# Substitutions in a minibinder against 3-dehydroquinate dehydratase

The target was an alphaproteobacterial 3-dehydroquinate dehydratase. Its site comprised a hydrophobic patch on helices, bordered by charged residues and loops.

Target sequence: MLGYVIGTEAGSTDELLAGLAERLLAQGRRLAGAVQINRDVPGQARCAMDLRLLPSGATVTISQSLGPLARGCRLDPAGLEYAVAAAETALEAAPELLIVNKFGKQEIAGRGFRGVIGEALMRGIPVLVGLNAQNLEGFLGFAGAFAEPVAPDAARLADWCACHLAPDREPQI

Starting minibinder, 74 residues: LEELKARLEELIDLAREYFEEWLEMIENAEEVDPADIEEVAEIVKELIREIIRTKREIRREERRERRRERRGRQ

Predicted starting complex, target first:
Amino acid sequence: MLGYVIGTEAGSTDELLAGLAERLLAQGRRLAGAVQINRDVPGQARCAMDLRLLPSGATVTISQSLGPLARGCRLDPAGLEYAVAAAETALEAAPELLIVNKFGKQEIAGRGFRGVIGEALMRGIPVLVGLNAQNLEGFLGFAGAFAEPVAPDAARLADWCACHLAPDREPQI
Amino acid sequence: LEELKARLEELIDLAREYFEEWLEMIENAEEVDPADIEEVAEIVKELIREIIRTKREIRREERRERRRERRGRQ
Repeated sequence: MLGYVIGTEAGSTDELLAGLAERLLAQGRRLAGAVQINRDVPGQARCAMDLRLLPSGATVTISQSLGPLARGCRLDPAGLEYAVAAAETALEAAPELLIVNKFGKQEIAGRGFRGVIGEALMRGIPVLVGLNAQNLEGFLGFAGAFAEPVAPDAARLADWCACHLAPDREPQI
Repeated sequence: LEELKARLEELIDLAREYFEEWLEMIENAEEVDPADIEEVAEIVKELIREIIRTKREIRREERRERRRERRGRQ
């Protein structure tokens, strides 16, 4: 189904989802989507944002510098669209879970990962997304009827996956 | 088994159709009755539940066929 995680501390959602993806891949689970890796850039007010694509592990940068006057990180639309296309392709392999690093401004506007999330849901593939609290209303406007909260905790994320991912042998009641 | 797979594809196609309608309604929410938005959301949810159930049924039938093939069925 669709689960969402709202981080209560800076960067904690990104770390939770990245750690979950690594554990699931180590268990042999088939994944699609992307997790976010943030890099601190010394001496600058902005951070570098990378996505690690699933299942390949390849990285793509989704941030850009807009010059010396820019504040904070700026999205690189080309990098994001590349990651989205990779996730669309990965859905064709019938993954067991789609992980989306964050449902943000691009997705609220109907772009980014929004279409991939919808397609996964229509195929009955569980989806887990990260959220910034400021984007919660926009997310619920898109998917509130379909979504459930998951506590921002590694054990609770693992429990959610155990409830929604199929066992390796046969379905359990 | 082939009947279950055909049903799954029909359900997914139908779910896509209603989900696209849902998205259009959200983007024009000021012009759409909230009750109609909720109704379409319930339809989509029911289709997703049926899709999940059908996928489970397909997995069960595939397992039965593998067991019969191991017993030498023609």

All structures and outcomes described here were computed rather than measured. Helices 1 and 2 of the binder covered target Met122, Phe142 and Phe146. Each design was made from, and compared with, the best so far, termed the reference.

## Trp22Phe/Ile52Leu/Arg56Ile

On binder helix 1, Trp22 touched target Phe146 and hydrogen-bonded to the Phe142 backbone. On helix 2, Ile52 grazed target Gly124, while Arg56 had no steady partner. The design outperformed the start in silico and became the reference.

Phe22 retained only the contact with target Phe146, Leu52 met target Gly124 and Pro171, and Ile56 reached target Asp168. Added loop packing may have outweighed the loss of the hydrogen bond and of binder Arg63's salt bridge to target Glu170.

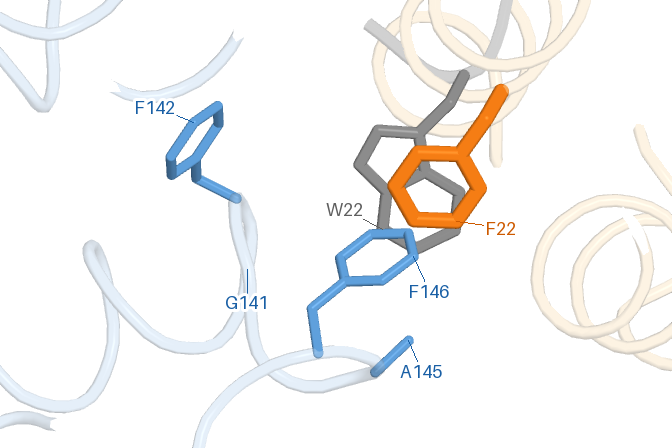
Trp22Phe beside target Phe142 and Phe146, with the old side chain gray, the new one orange and target residues blue. Throughout, dashed lines are the polar contacts of just the one model drawn; the text follows the consensus of the predictions, so the two can differ.

## Arg16Asn/Glu27Thr/Arg49Phe

Binder Arg16 and Glu27, on helix 1, formed salt bridges with target Glu119 and Arg114, respectively. Arg49, on helix 2, hydrogen-bonded to the backbone of target Ile173. Predicted binding was far weaker, and the reference stayed. The binder could not be placed reliably, possibly because the neutral replacements gave up these polar anchors.

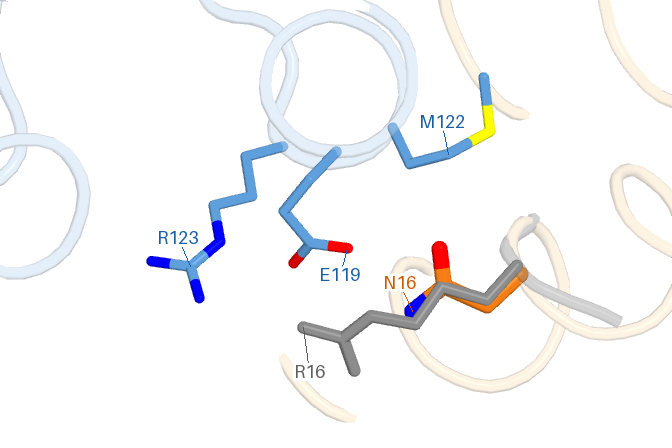
Arg16Asn, overlaid on the reference pose, near target Glu119, Met122 and Arg123.

## Glu27Lys/Lys45Ala/Ile48Thr

Binder Glu27 paired with target Arg114. On helix 2, Lys45 hydrogen-bonded to the target Ala145 backbone and touched Phe146, while binder Ile48 rested on target Met122. The design underperformed badly in silico and was discarded. No reliable arrangement emerged. Charge repulsion, a missing hydrogen bond and a polar group on the hydrophobic patch were all plausible causes.

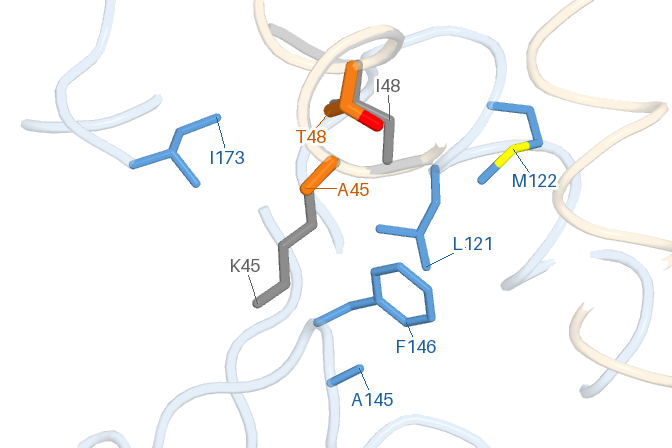
Ile48Thr and Lys45Ala, overlaid on the reference pose, near target Met122, Ala145 and Phe146.

## Phe22Met/Lys55Ile/Ile56Met

Binder Phe22 and Ile56 touched target Phe146 and Asp168, respectively, and binder Lys55 hydrogen-bonded to the backbone of target Arg123 and Gly124. The design was predicted to bind far more weakly and was dropped. Its placement was uncertain. Isoleucine's side chain cannot donate hydrogen bonds, which may have mattered, as may the loss of the aromatic ring.

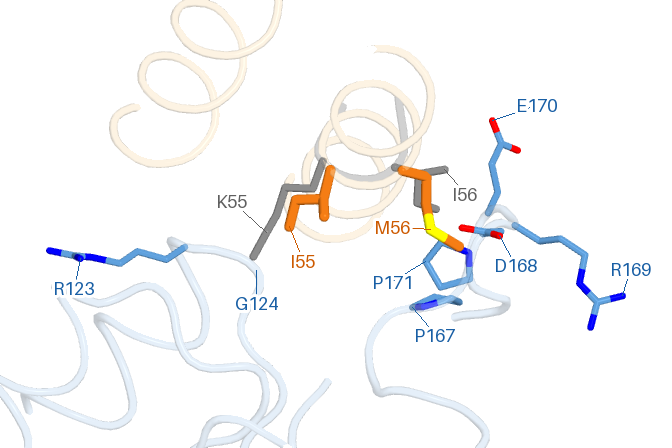
Lys55Ile and Ile56Met, overlaid on the reference pose, near target Arg123, Gly124 and Asp168.

## Phe22Tyr

Binder Phe22 lay against target Phe146. With tyrosine there, the design outperformed the reference in silico and replaced it. Tyr22 kept that packing and hydrogen-bonded to the target Phe142 backbone, as the original tryptophan had. The added hydroxyl probably helped by offering a donor without sacrificing the ring.

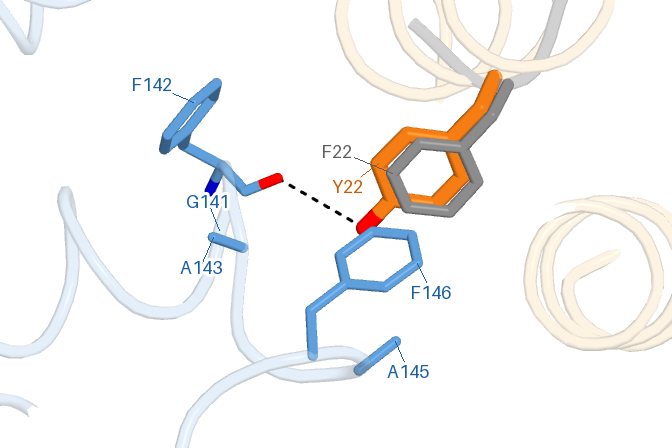
Phe22Tyr beside target Phe142, Ala145 and Phe146.

## Ile26Val/Ile51Val/Leu52Val

Binder Ile26 grazed target Gly141, Ile51 skimmed target Met122 through Gly124, and Leu52 rested on target Gly124. Tighter binding was predicted, and all three valines were carried forward.

Val26 remained marginal, Val51 settled against target Arg123, and Val52 met target Gly124 and Pro171. Binder Tyr22, Lys45 and Ile48 gained contacts with target Ala145, Ile173 and Leu121, respectively, although Tyr22 lost its hydrogen bond. Smaller side chains may have let the helices sit closer, but no single substitution could be credited.

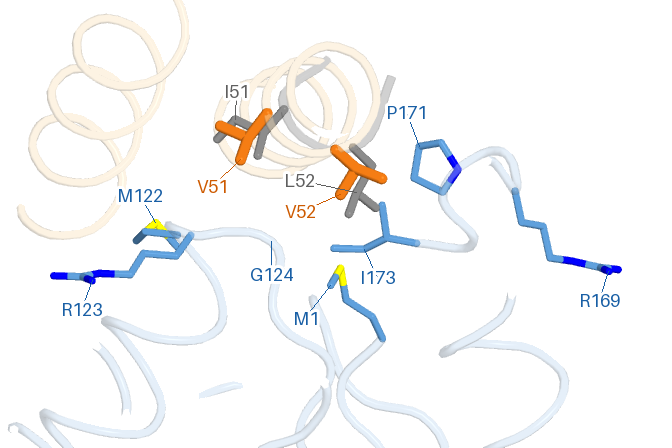
Leu52Val and Ile51Val beside target Arg123, Gly124 and Pro171.

## Val32Ala

Val32, in a binder loop, had no steady target contact. Predicted binding was essentially unchanged, and valine was retained. Ala32 also stayed off the target, which likely explained the tolerance. Binder Tyr22 regained its hydrogen bond to target Phe142 without evident benefit.

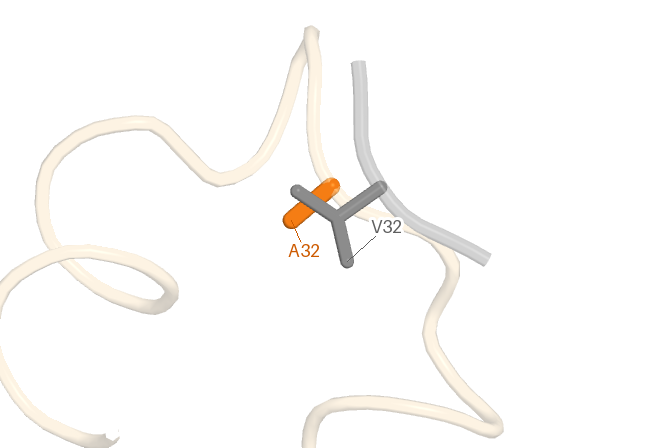
Val32Ala, with no target residue close enough to be drawn.

## Ile12Trp/Lys45Trp/Arg63Asn

Binder Ile12 touched target Met122 and Arg123, Lys45 hydrogen-bonded to the target Ala145 backbone, and Arg63 paired with target Asp168. This combination underperformed by a wide margin in silico and was rejected. No dependable complex was obtained. The bulky tryptophans may have crowded the interface while the polar links were removed.

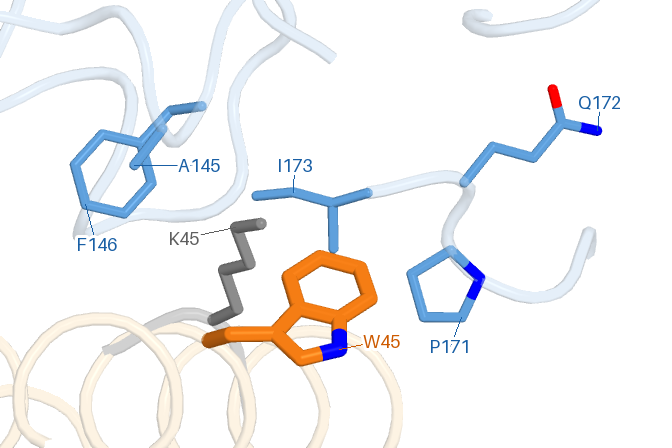
Lys45Trp, overlaid on the reference pose, near target Ala145, Phe146 and Ile173.

## Arg16Lys/Arg49Ala/Arg53Thr

Binder Arg16 and Arg53 formed salt bridges with target Glu119 and Glu170, respectively. Binder Arg49 lay along target Pro171 and Ile173. The design was predicted to bind more weakly and was not kept.

Lys16 preserved arginine's contacts, whereas Ala49 and Thr53 made no steady ones. Binder Lys45 and Ile48 also lost target Ile173, and Val52 lost target Pro171. This suggested that a looser hold on the target's C-terminal tail was the main cost.

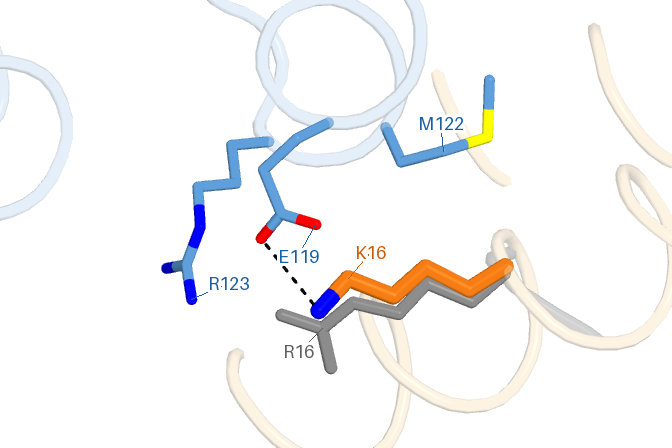
Arg16Lys beside target Glu119, Met122 and Arg123.

## Ile56Lys

Binder Ile56 rested against target Asp168. The lysine design underperformed in silico, so isoleucine stayed. Despite its complementary charge, Lys56 found no steady partner. Binder Arg63 gained contact with target Glu170, but some packing against target Pro171 and Ile173 disappeared. Isoleucine may have supported the tail better than a flexible, charged side chain could.

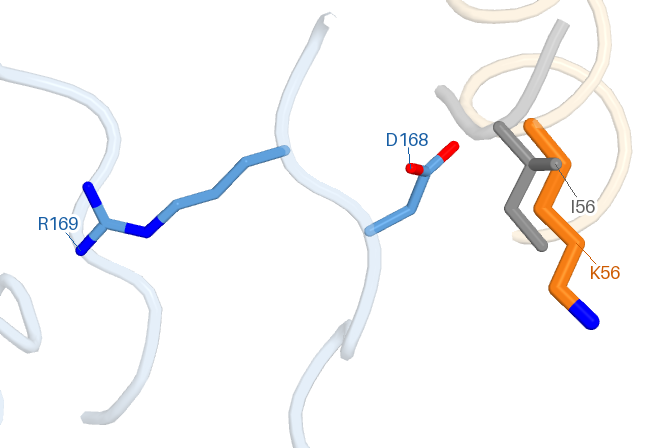
Ile56Lys beside target Asp168 and Arg169.

## Leu8Lys

Leu8, early in binder helix 1, made no lasting contact with the target. The design performed comparably to the reference in silico and was not adopted. Lys8 likewise lacked a partner, so its charge was probably too remote to matter.

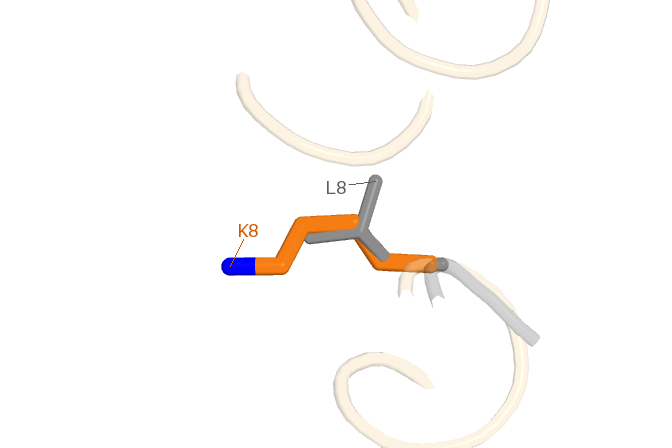
Leu8Lys, with no target residue near enough to show.

## Leu23Val

Leu23, on binder helix 1, lay against target Phe142. Predicted affinity stayed about level, and the reference was retained. Val23 only brushed target Arg114 and Phe142, suggesting that close packing from this position was dispensable.

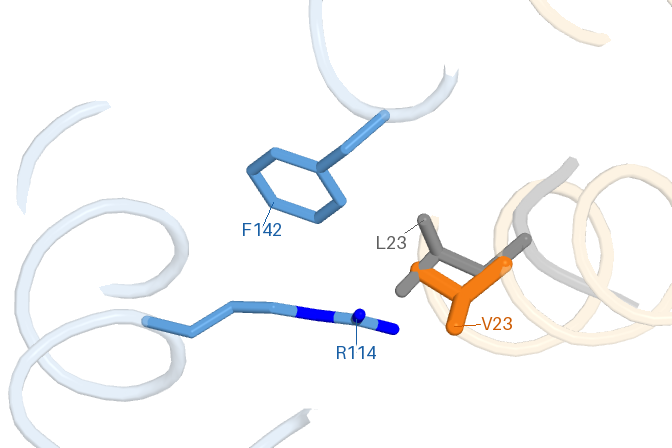
Leu23Val beside target Arg114 and Phe142.

## Arg49Lys/Val51Ile/Ile56Arg

Binder Arg49 engaged target Pro171 and Ile173, Val51 touched target Arg123, and Ile56 touched target Asp168. Weaker binding was predicted, and the design was set aside.

Neither Lys49 nor Arg56 held a steady contact, and Ile51 merely skimmed the target. Neighboring binder residues lost packing against target Gly124 and Ile173. Positive charge alone seemed insufficient at position 49, where arginine's reach may have mattered, although its effect was not isolated.

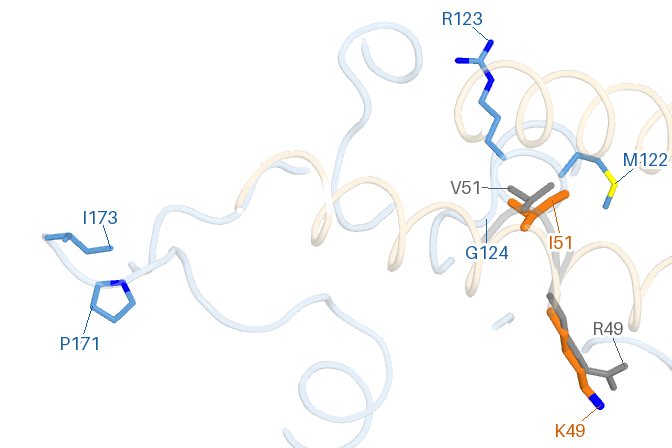
Val51Ile and Arg49Lys beside target Arg123, Pro171 and Ile173.

## Ile12Glu/Arg49Val/Val51Tyr

Binder Ile12 covered target Met122 and Arg123, Arg49 held target Pro171 and Ile173, and Val51 met target Arg123. The design greatly underperformed in silico and was discarded.

Glu12 lay near the like-charged target Glu119, Val49 lost the tail, and Tyr51 still touched target Arg123. The binder shifted, and its Ala15 and Val44 left target Met122. Repulsion, added bulk and a missing anchor may all have contributed.

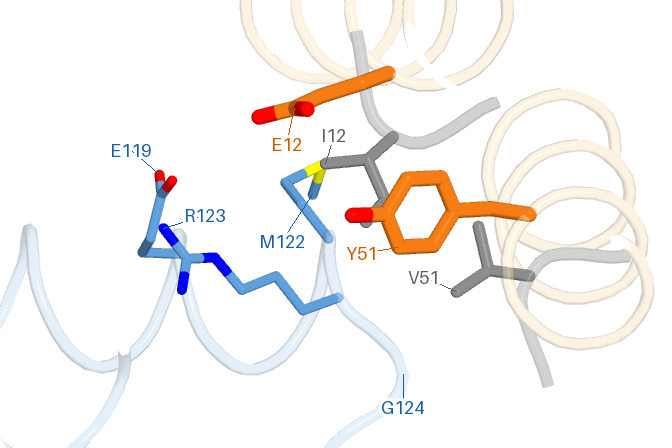
Val51Tyr and Ile12Glu beside target Glu119, Met122 and Arg123.

## Arg16His/Glu27Asp/Val51Ile

Binder Arg16 paired with target Glu119, Glu27 now only grazed target Arg114, and Val51 touched target Arg123. The design was predicted to bind more weakly, leaving the reference in place.

His16 hydrogen-bonded to target Glu119 in place of the salt bridge, and Ile51 made only glancing contact. Binder Phe19 lost target Phe142, and tail packing thinned. A new salt bridge from Asp27 to target Arg114 and the restored hydrogen bond of binder Tyr22 apparently did not compensate.

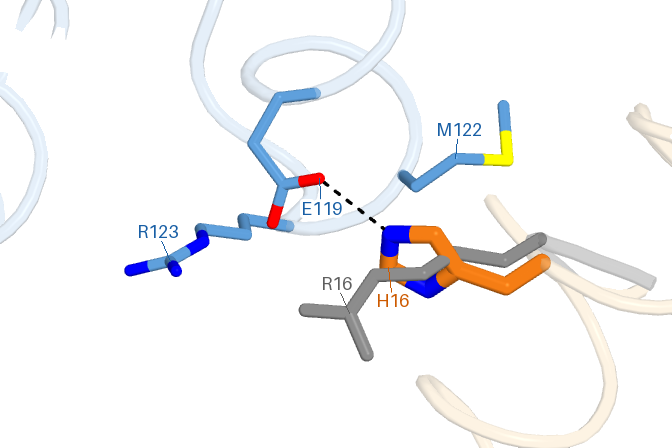
Arg16His beside target Glu119, Met122 and Arg123.

## Arg16Tyr/Phe19Ile/Tyr22Met

Binder Arg16 bridged to target Glu119, and Phe19 nestled among target Gly118, Met122, Phe142 and Phe146. Binder Tyr22 covered target Ala145 and Phe146. Predicted binding fell sharply, and the design was rejected. The binder had no well-defined position, plausibly because removing both rings left the hydrophobic patch poorly filled while the salt bridge was also forfeited.

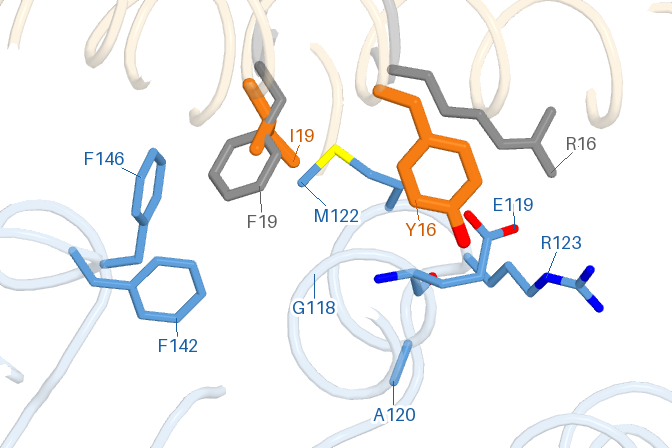
Phe19Ile and Arg16Tyr, overlaid on the reference pose, near target Glu119, Met122, Phe142 and Phe146.

## Trp22Tyr/Ile26Val/Ile51Val/Ile52Val/Arg56Ile

The best design overall carried these five substitutions. It was predicted to bind far more tightly than the start, with a confidently modelled interface.

Final sequence: LEELKARLEELIDLAREYFEEYLEMVENAEEVDPADIEEVAEIVKELIREVVRTKIEIRREERRERRRERRGRQ

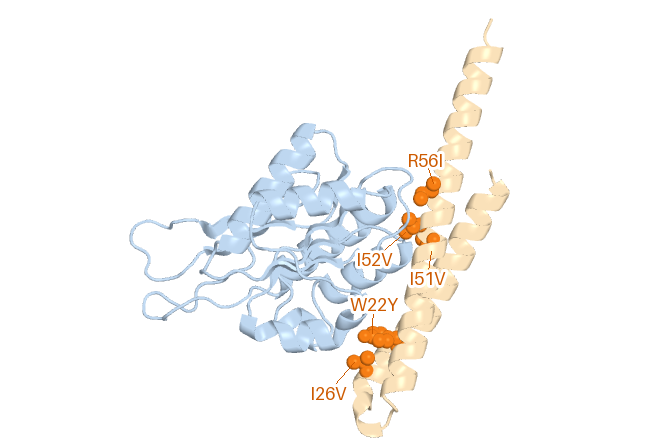
The final complex, with the target pale blue, the binder pale orange and side chains that differ from the start as orange spheres.

The predictions favored a hydrophobic center over target Met122, Phe142 and Phe146, formed by aromatic binder residues at 19 and 22 and aliphatic ones at 12, 15, 44 and 48. At position 22, tyrosine surpassed phenylalanine in a direct comparison. Compact valines at 26, 51 and 52 were favored as a group.

Around this center, the favored designs kept long, basic side chains. Binder Arg16 paired with target Glu119, while binder Lys45 and Lys55 hydrogen-bonded to the target backbone. The target's tail was held by binder Arg49 and nonpolar Ile56, with Arg53 bridging to target Glu170 and binder Arg59, Arg60 and Arg63 to target Asp168.

The predictions disfavored lysine at binder position 56. With less certainty, because the substitutions came in combinations, they also disfavored replacing Arg49, removing the central rings or backbone-binding lysines, placing an acid at 12, and adding bulk at 12, 45 or 51. The substitutions tried at 8, 23 and 32 made little predicted difference.